User: The target is the phosphocarrier protein HPr from Eubacteriales: MKQLAVRVQSETGLHARPASQFVTEASRYSSEIKVQKNEKLVNGKSIMGILGLCVNTGDEIIIIAEGEDEAQAIEGINLLFEGGL

The starting binder is an antibody Fv: VH: EVQLVESGGVVVQPGGSLRLSCAASGFTFSDYFMSWVRQAPGKGLEWVSLITRTGSIIYYADSVKGRFTISRDNSKNSLYLQMSSLRAEDTALYYCASSPPGPDGGQLRALTVWGKGTTVTVSS VL: DIQMTQSPSSLSASVGDRVTITCQASQVIKDDLNWYQQKPGKAPKLLIYDATSLQTGVPSRFSGSGSGTDFTFTISSLQPEDIATYYCQQIYSRTSTFGPGTKVDIK

Where do they meet?

Expert: The modelled site centers on the target's C-terminal helix, around Glu75, Leu79, Glu82 and Gly83, and extends to Gln21 and Arg28. Binder residues are marked HC (heavy chain) or LC (light chain); unmarked residues are the target's. Numbering is sequential along each chain. All structures and outcomes here are model predictions, with no experimental testing behind them. Each mutant is compared with the parent sequence, the best design up to that point.

User: What is your best estimate of how HC T52E with LC D32N affects binding?

Expert: It greatly weakens binding, by this estimate. In the parent, HC Thr52 in CDR-H2 rests against Glu82, and LC Asp32 in CDR-L1 forms a salt bridge with Arg28. The mutant cannot be placed reliably. Glutamate may repel Glu82, and asparagine lacks the charge for the bridge, so either could be responsible.

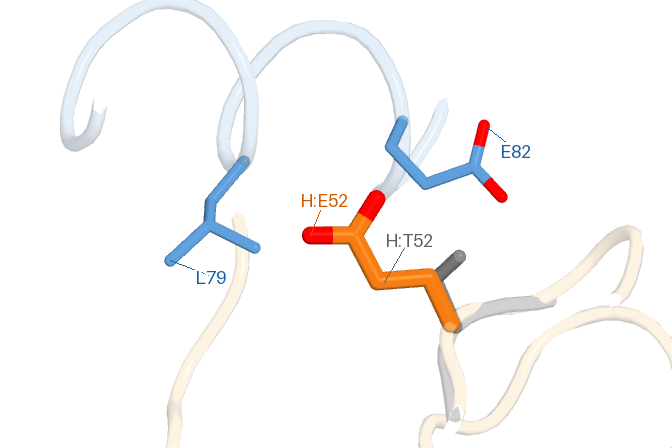
HC T52E near target Leu79 and Glu82, overlaid on the parent's pose, with the old side chain gray, the new one orange and target residues blue. Only one of the repeated predictions is pictured each time, with dashes for its possible hydrogen bonds; the discussion ignores those that don't recur across predictions.

User: Following HC P103L and LC Y92D, how does the binder compare with the parent?

Expert: It is predicted to bind worse. HC Pro103 in CDR-H3 touches Leu85 and hydrogen-bonds to Gln21 through its backbone, while LC Tyr92 in CDR-L3 lies against Gln72. The mutant's pose is uncertain. Losing proline may loosen the loop, or aspartate may suit this acidic neighborhood poorly.

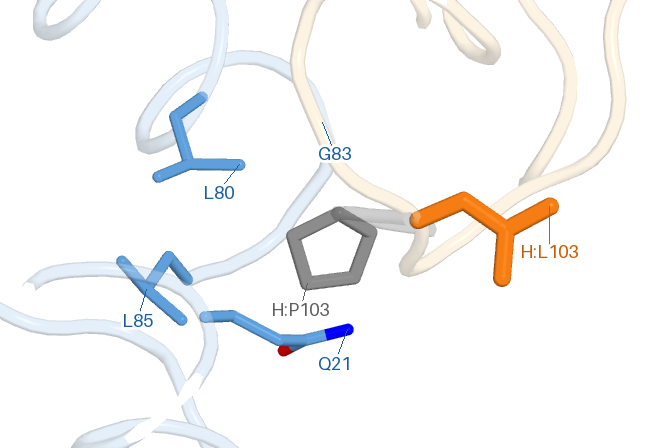
HC P103L with target Gln21, Leu80, Gly83 and Leu85.

User: Do HC L108E and LC D31R weaken the interaction?

Expert: Yes, severely, in the prediction. HC Leu108 in CDR-H3 sits against Leu80 and Gly83, and LC Asp31 only grazes Arg28. No dependable pose emerges. Plausibly, one mutation pushes a charge onto a nonpolar patch while the other brings two arginines together.

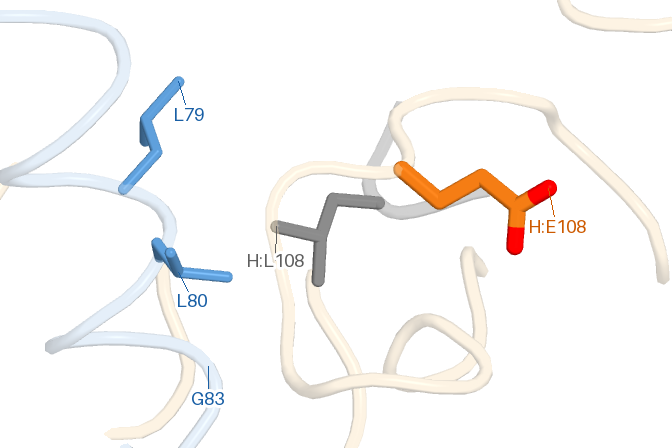
HC L108E overlaid on the parent's pose, with target Leu79, Leu80 and Gly83.

User: Good or bad for binding: HC Y59R with LC D32W?

Expert: Very bad, as modelled. The mutations replace HC Tyr59 in CDR-H2, which hydrogen-bonds to Glu75, and the aspartate paired with Arg28. Arginine could in principle pair with Glu75, but the pose is too uncertain to tell, and bulky tryptophan cannot make a salt bridge.

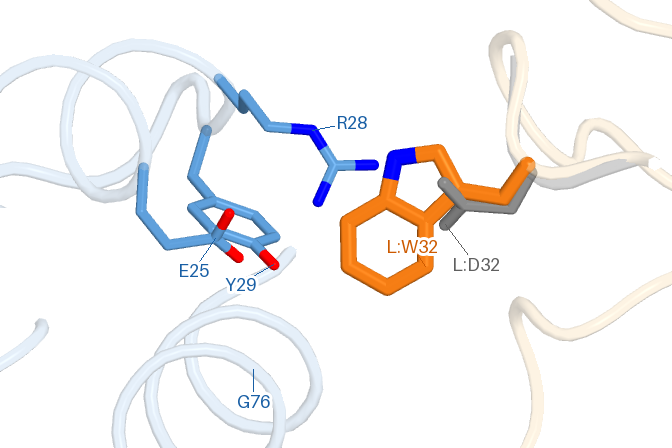
LC D32W overlaid on the parent's pose, with target Glu25, Arg28 and Tyr29.

User: Is binding better after HC S56K and HC P103F, or not?

Expert: Better, yes, by prediction. In CDR-H2, HC Lys56 leans on Glu82, where serine makes a hydrogen bond. HC Phe103 only brushes Arg17 and Gln21, giving up proline's contacts, and HC Arg53 loses its hydrogen bond to the Gly83 backbone. These contacts do not explain the gain, though a positive charge may suit Glu82. Neither mutation can be credited alone, and both enter the parent sequence.

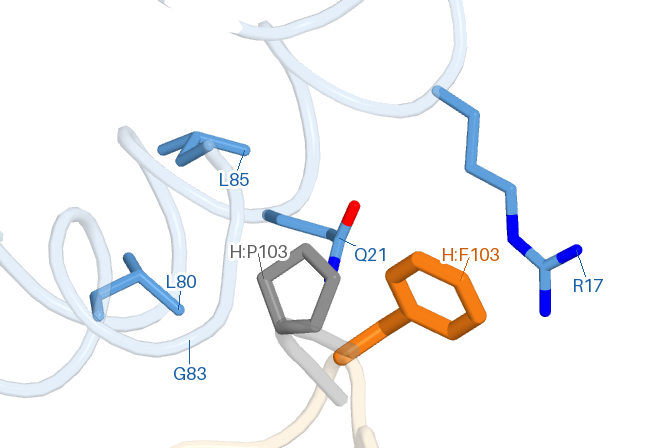
HC P103F with target Arg17, Gln21, Gly83 and Leu85.

User: If HC Y59N were the only difference from the parent, would binding remain the same?

Expert: No, it is expected to decrease. Tyrosine hydrogen-bonds to Glu75 and lies against both Glu75 and Leu79, whereas asparagine keeps no lasting contact, probably because it is too short. Hydrogen bonds gained from HC Gly102 to Gly83 and from LC Lys30 to Arg28 do not compensate.

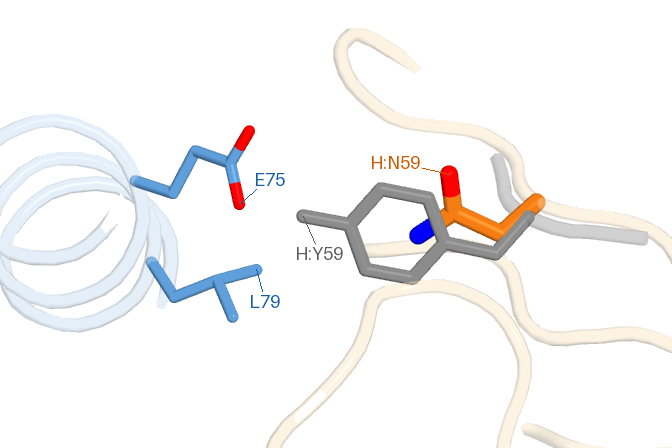
HC Y59N with target Glu75 and Leu79.

User: Would you estimate that HC L108F with HC R109I strengthens, weakens or preserves binding?

Expert: Weakens it sharply, by this estimate. In the parent's CDR-H3, HC Leu108 contacts Gly83 and HC Arg109 just reaches Leu79. The mutant has no trustworthy pose. Phenylalanine may be too large, or the loop may need its arginine.

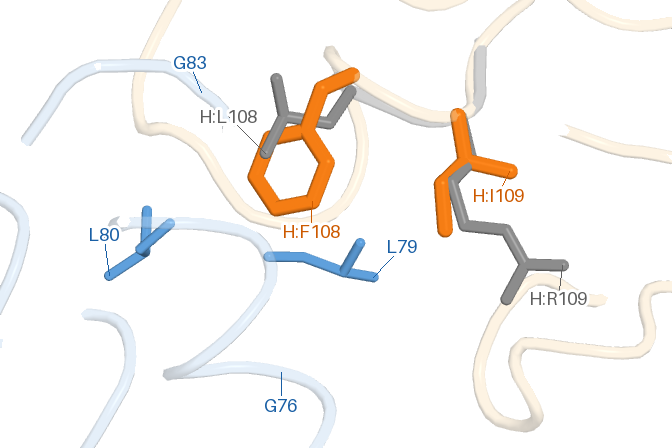
HC L108F and HC R109I with target Leu79, Leu80 and Gly83.

User: How does HC R53Q compare with the parent?

Expert: Its computed binding is much worse. HC Arg53 in CDR-H2 lies against Gly83, and with glutamine the binder's placement becomes unclear. Arginine's reach and charge may suit the end of the helix, where backbone carbonyls are exposed.

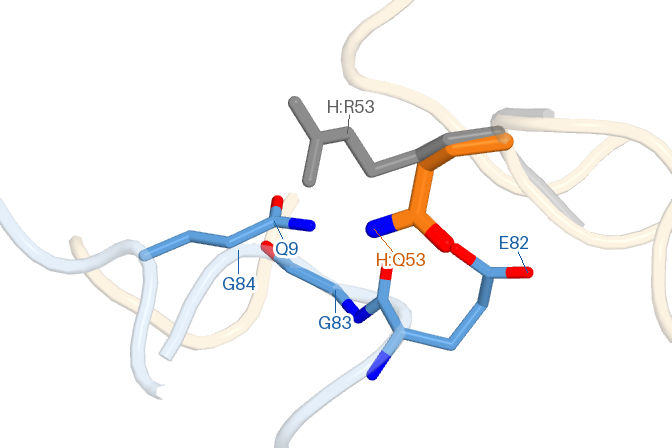
HC R53Q overlaid on the parent's pose, with target Glu82, Gly83 and Gly84.

User: Does HC Y59L weaken the interaction?

Expert: Yes, it is predicted to. Leucine keeps none of tyrosine's contacts with Glu75 and Leu79, although LC Lys30 again gains a hydrogen bond to the Arg28 backbone. Together with the asparagine result, this suggests that neither polarity nor hydrophobicity suffices without tyrosine's reach.

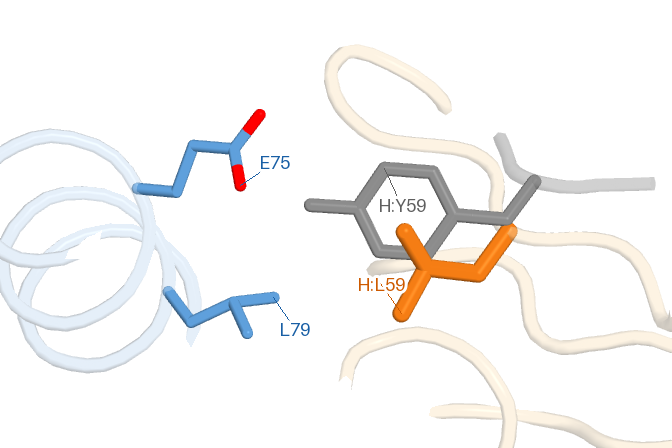
HC Y59L with target Glu75 and Leu79.

User: Is HC G105Y good or bad for binding?

Expert: Good, according to the model. Glycine at this CDR-H3 position has no persistent contact, while tyrosine settles against Arg28, Gly76 and Leu79. HC Phe103 also gains contacts with Pro18, Gly84 and Leu85. The new ring seems to fill unused space and help seat the loop. This mutation joins the parent sequence.

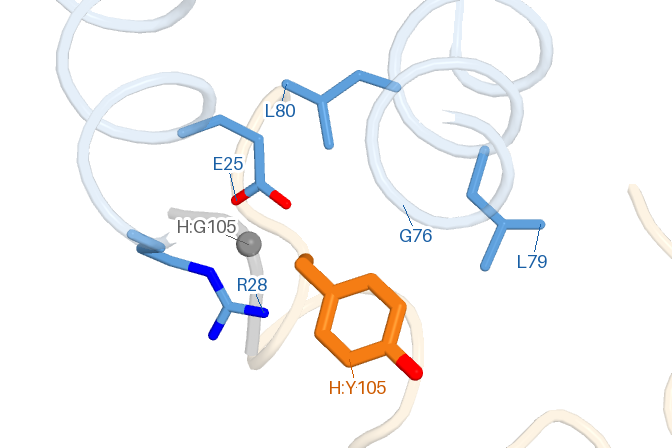
HC G105Y with target Arg28, Gly76 and Leu79.

User: Is binding better after HC R109A, or not?

Expert: Not better; it is predicted to be far worse. Arginine only skims Leu79, and alanine has no stable contact. HC Tyr105 loses Gly76, while LC Arg94 picks up Leu79. Such small shifts hardly explain the drop; arginine may support the loop's shape or complement the acidic helix.

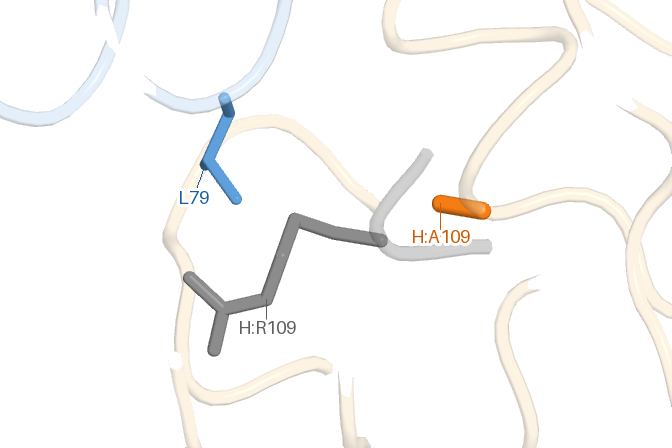
HC R109A with target Leu79.

User: With HC T52H as the only difference, would binding remain the same?

Expert: No, it would fall steeply, in the model. Threonine now both touches and hydrogen-bonds to Glu82, and histidine leaves the pose unresolved. Its ring probably crowds the space where CDR-H2 meets that glutamate.

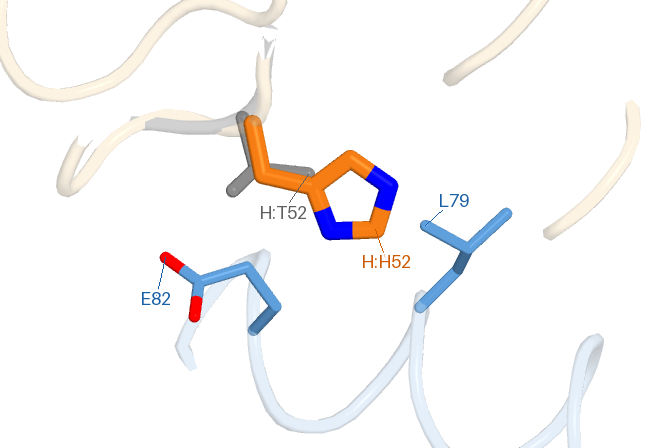
HC T52H overlaid on the parent's pose, with target Leu79 and Glu82.

User: What is your estimate for HC F33T?

Expert: Binding weakens greatly, by this estimate. HC Phe33 in CDR-H1 spans Leu79, Glu82 and Gly83, and the mutant yields no credible pose. Glycine leaves the helix surface open to a broad ring, and threonine is likely too small to cover it.

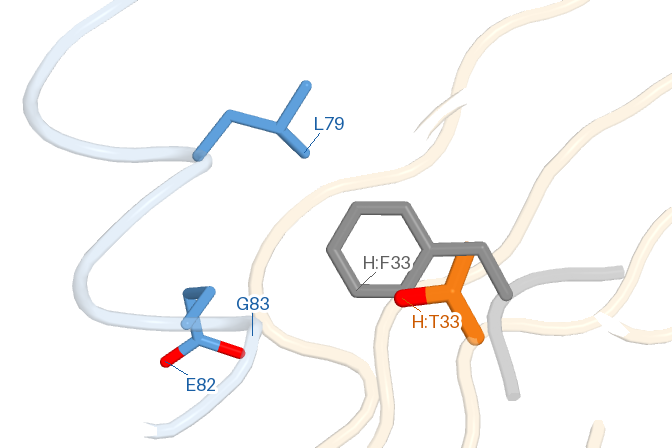
HC F33T with target Leu79, Glu82 and Gly83.

User: Following HC T54H and LC D32E, how does the binder compare?

Expert: It is expected to bind far worse than the parent. HC Thr54 in CDR-H2 hydrogen-bonds to Glu82 through both backbone and side chain, whereas histidine scarcely meets it. LC Glu32 keeps aspartate's charge but loses the Arg28 bridge, and LC Lys30 loses its bridge to Asp69. Gains elsewhere, including a salt bridge from HC Lys56 to Glu82, fall short. Precise geometry seems to matter, though the two effects cannot be separated.

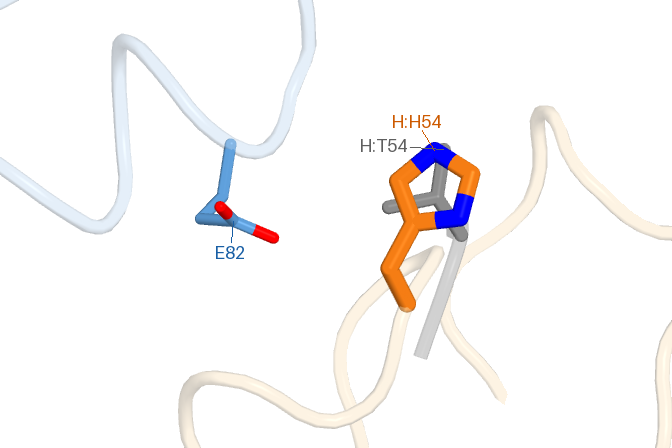
HC T54H with target Glu82.

User: Do HC Y59F and HC G102L weaken the interaction?

Expert: Yes, the modelled interaction weakens. Phenylalanine touches Leu79, as tyrosine does, and also Glu75, but has no hydroxyl to offer. In CDR-H3, where glycine just grazes Gly83, HC Leu102 contacts Gln21, Leu80, Gly83 and Leu85, with backbone hydrogen bonds to Arg17 and Gly83. However, HC Phe103 loses Pro18, Gln21 and Gly84, despite gaining a backbone bond to Arg17. Leucine may displace its neighbor, or the missing hydroxyl may be the cost.

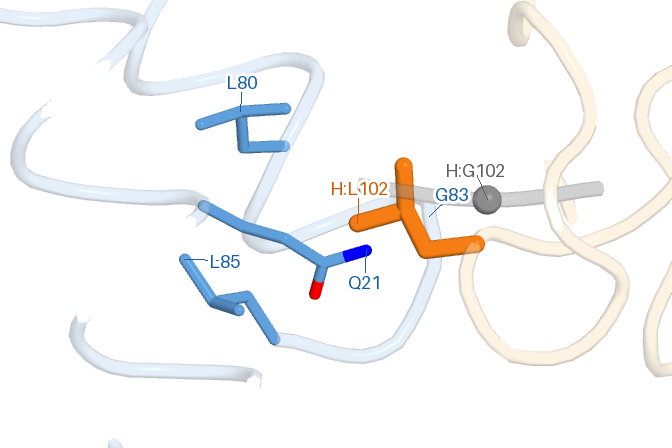
HC G102L with target Gln21, Leu80, Gly83 and Leu85.

User: Good or bad for binding: HC T52G?

Expert: Good, by prediction. Glycine gives up threonine's hydrogen bond and hardly touches Glu82, and HC Lys56 stops leaning on that residue. In exchange, the backbones of HC Arg53, HC Gly55 and HC Lys56 all gain hydrogen bonds to Glu82. Removing the side chain apparently lets the loop cradle the carboxylate, which also fits the poor results with larger histidine and glutamate. The parent sequence takes on this mutation.

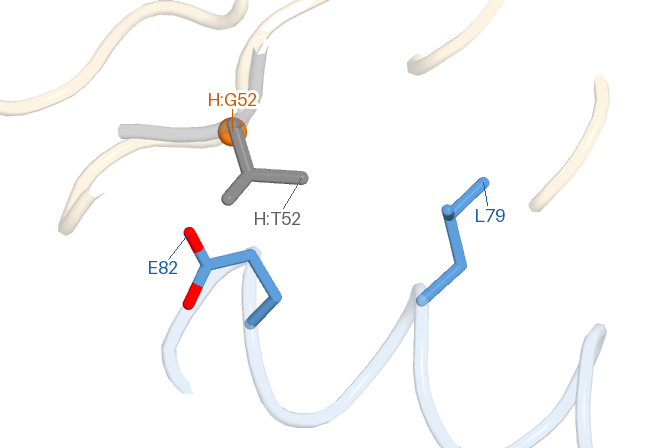
HC T52G with target Leu79 and Glu82.

User: Is binding better after HC F103L, or not?

Expert: No, it is computed to be worse. Phenylalanine now contacts Ser10, Pro18, Gln21, Gly83, Gly84 and Leu85. Leucine keeps most of these but misses Ser10 and Gly83, and HC Tyr105 loses Arg28. The broader ring seems to fill this hollow better.

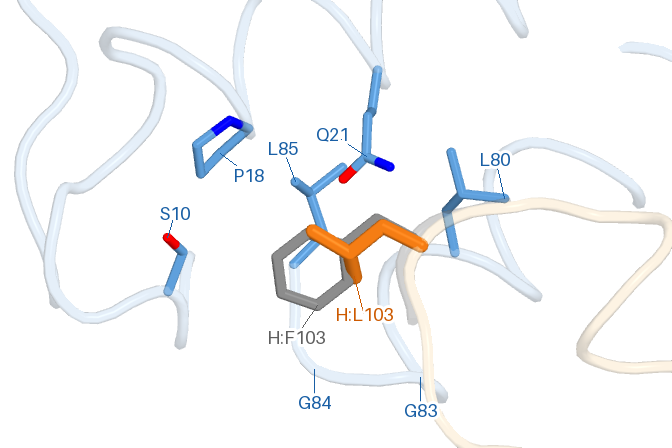
HC F103L with target Ser10, Pro18, Gln21, Gly83, Gly84 and Leu85.

User: If LC Q55H were the only difference, would binding remain the same?

Expert: Yes, it is predicted to stay about the same. Neither glutamine nor histidine at this CDR-L2 position keeps contact with the target, which likely explains the indifference. The parent sequence retains glutamine.

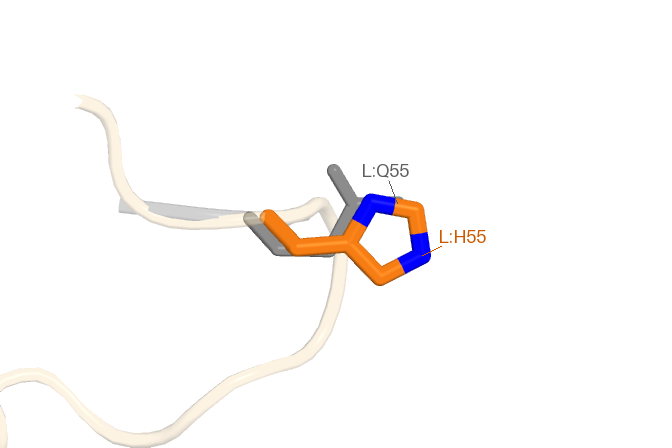
LC Q55H, with no target residue close enough to be drawn.

User: Which design is best overall?

Expert: The one carrying HC T52G, S56K, P103F and G105Y, with the LC unchanged. It is predicted to bind far better than the start, and its interface is modelled with confidence.

Its sequence is: VH: EVQLVESGGVVVQPGGSLRLSCAASGFTFSDYFMSWVRQAPGKGLEWVSLIGRTGKIIYYADSVKGRFTISRDNSKNSLYLQMSSLRAEDTALYYCASSPPGFDYGQLRALTVWGKGTTVTVSS VL: DIQMTQSPSSLSASVGDRVTITCQASQVIKDDLNWYQQKPGKAPKLLIYDATSLQTGVPSRFSGSGSGTDFTFTISSLQPEDIATYYCQQIYSRTSTFGPGTKVDIK

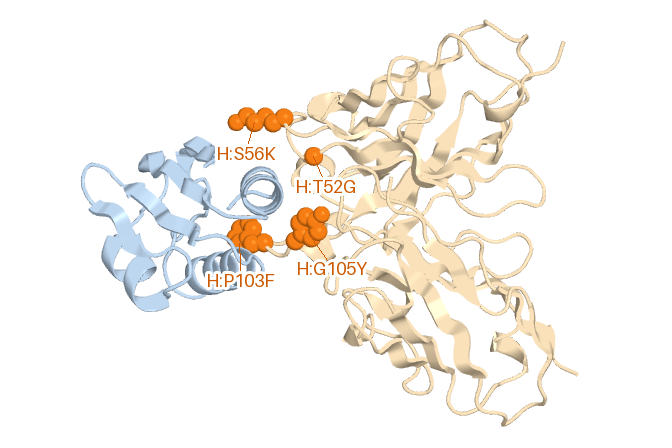
The whole final complex, with the target pale blue, the binder pale orange and side chains that differ from the start as orange spheres.

User: What does this target want from a binder?

Expert: The predictions favor a CDR-H2 backbone wrapped around Glu82, with glycine making room at HC 52, arginine at HC 53 and a side-chain hydrogen bond from HC Thr54. They also favor aromatic rings: HC Phe33 over Leu79 and Gly83, HC Tyr59 reaching Glu75, HC Phe103 among Pro18, Gln21 and Leu85, and HC Tyr105 between Arg28 and Leu79. HC Arg109 matters more than its modest contact suggests.

The evidence is less direct for HC Lys56, for HC Leu108 against Leu80, and for LC Asp32 paired with Arg28, since these change only alongside other mutations. The predictions argue against bulk at HC 52, smaller replacements for the rings, and removing either HC arginine. They also hint that new negative charge near this acidic helix is best avoided.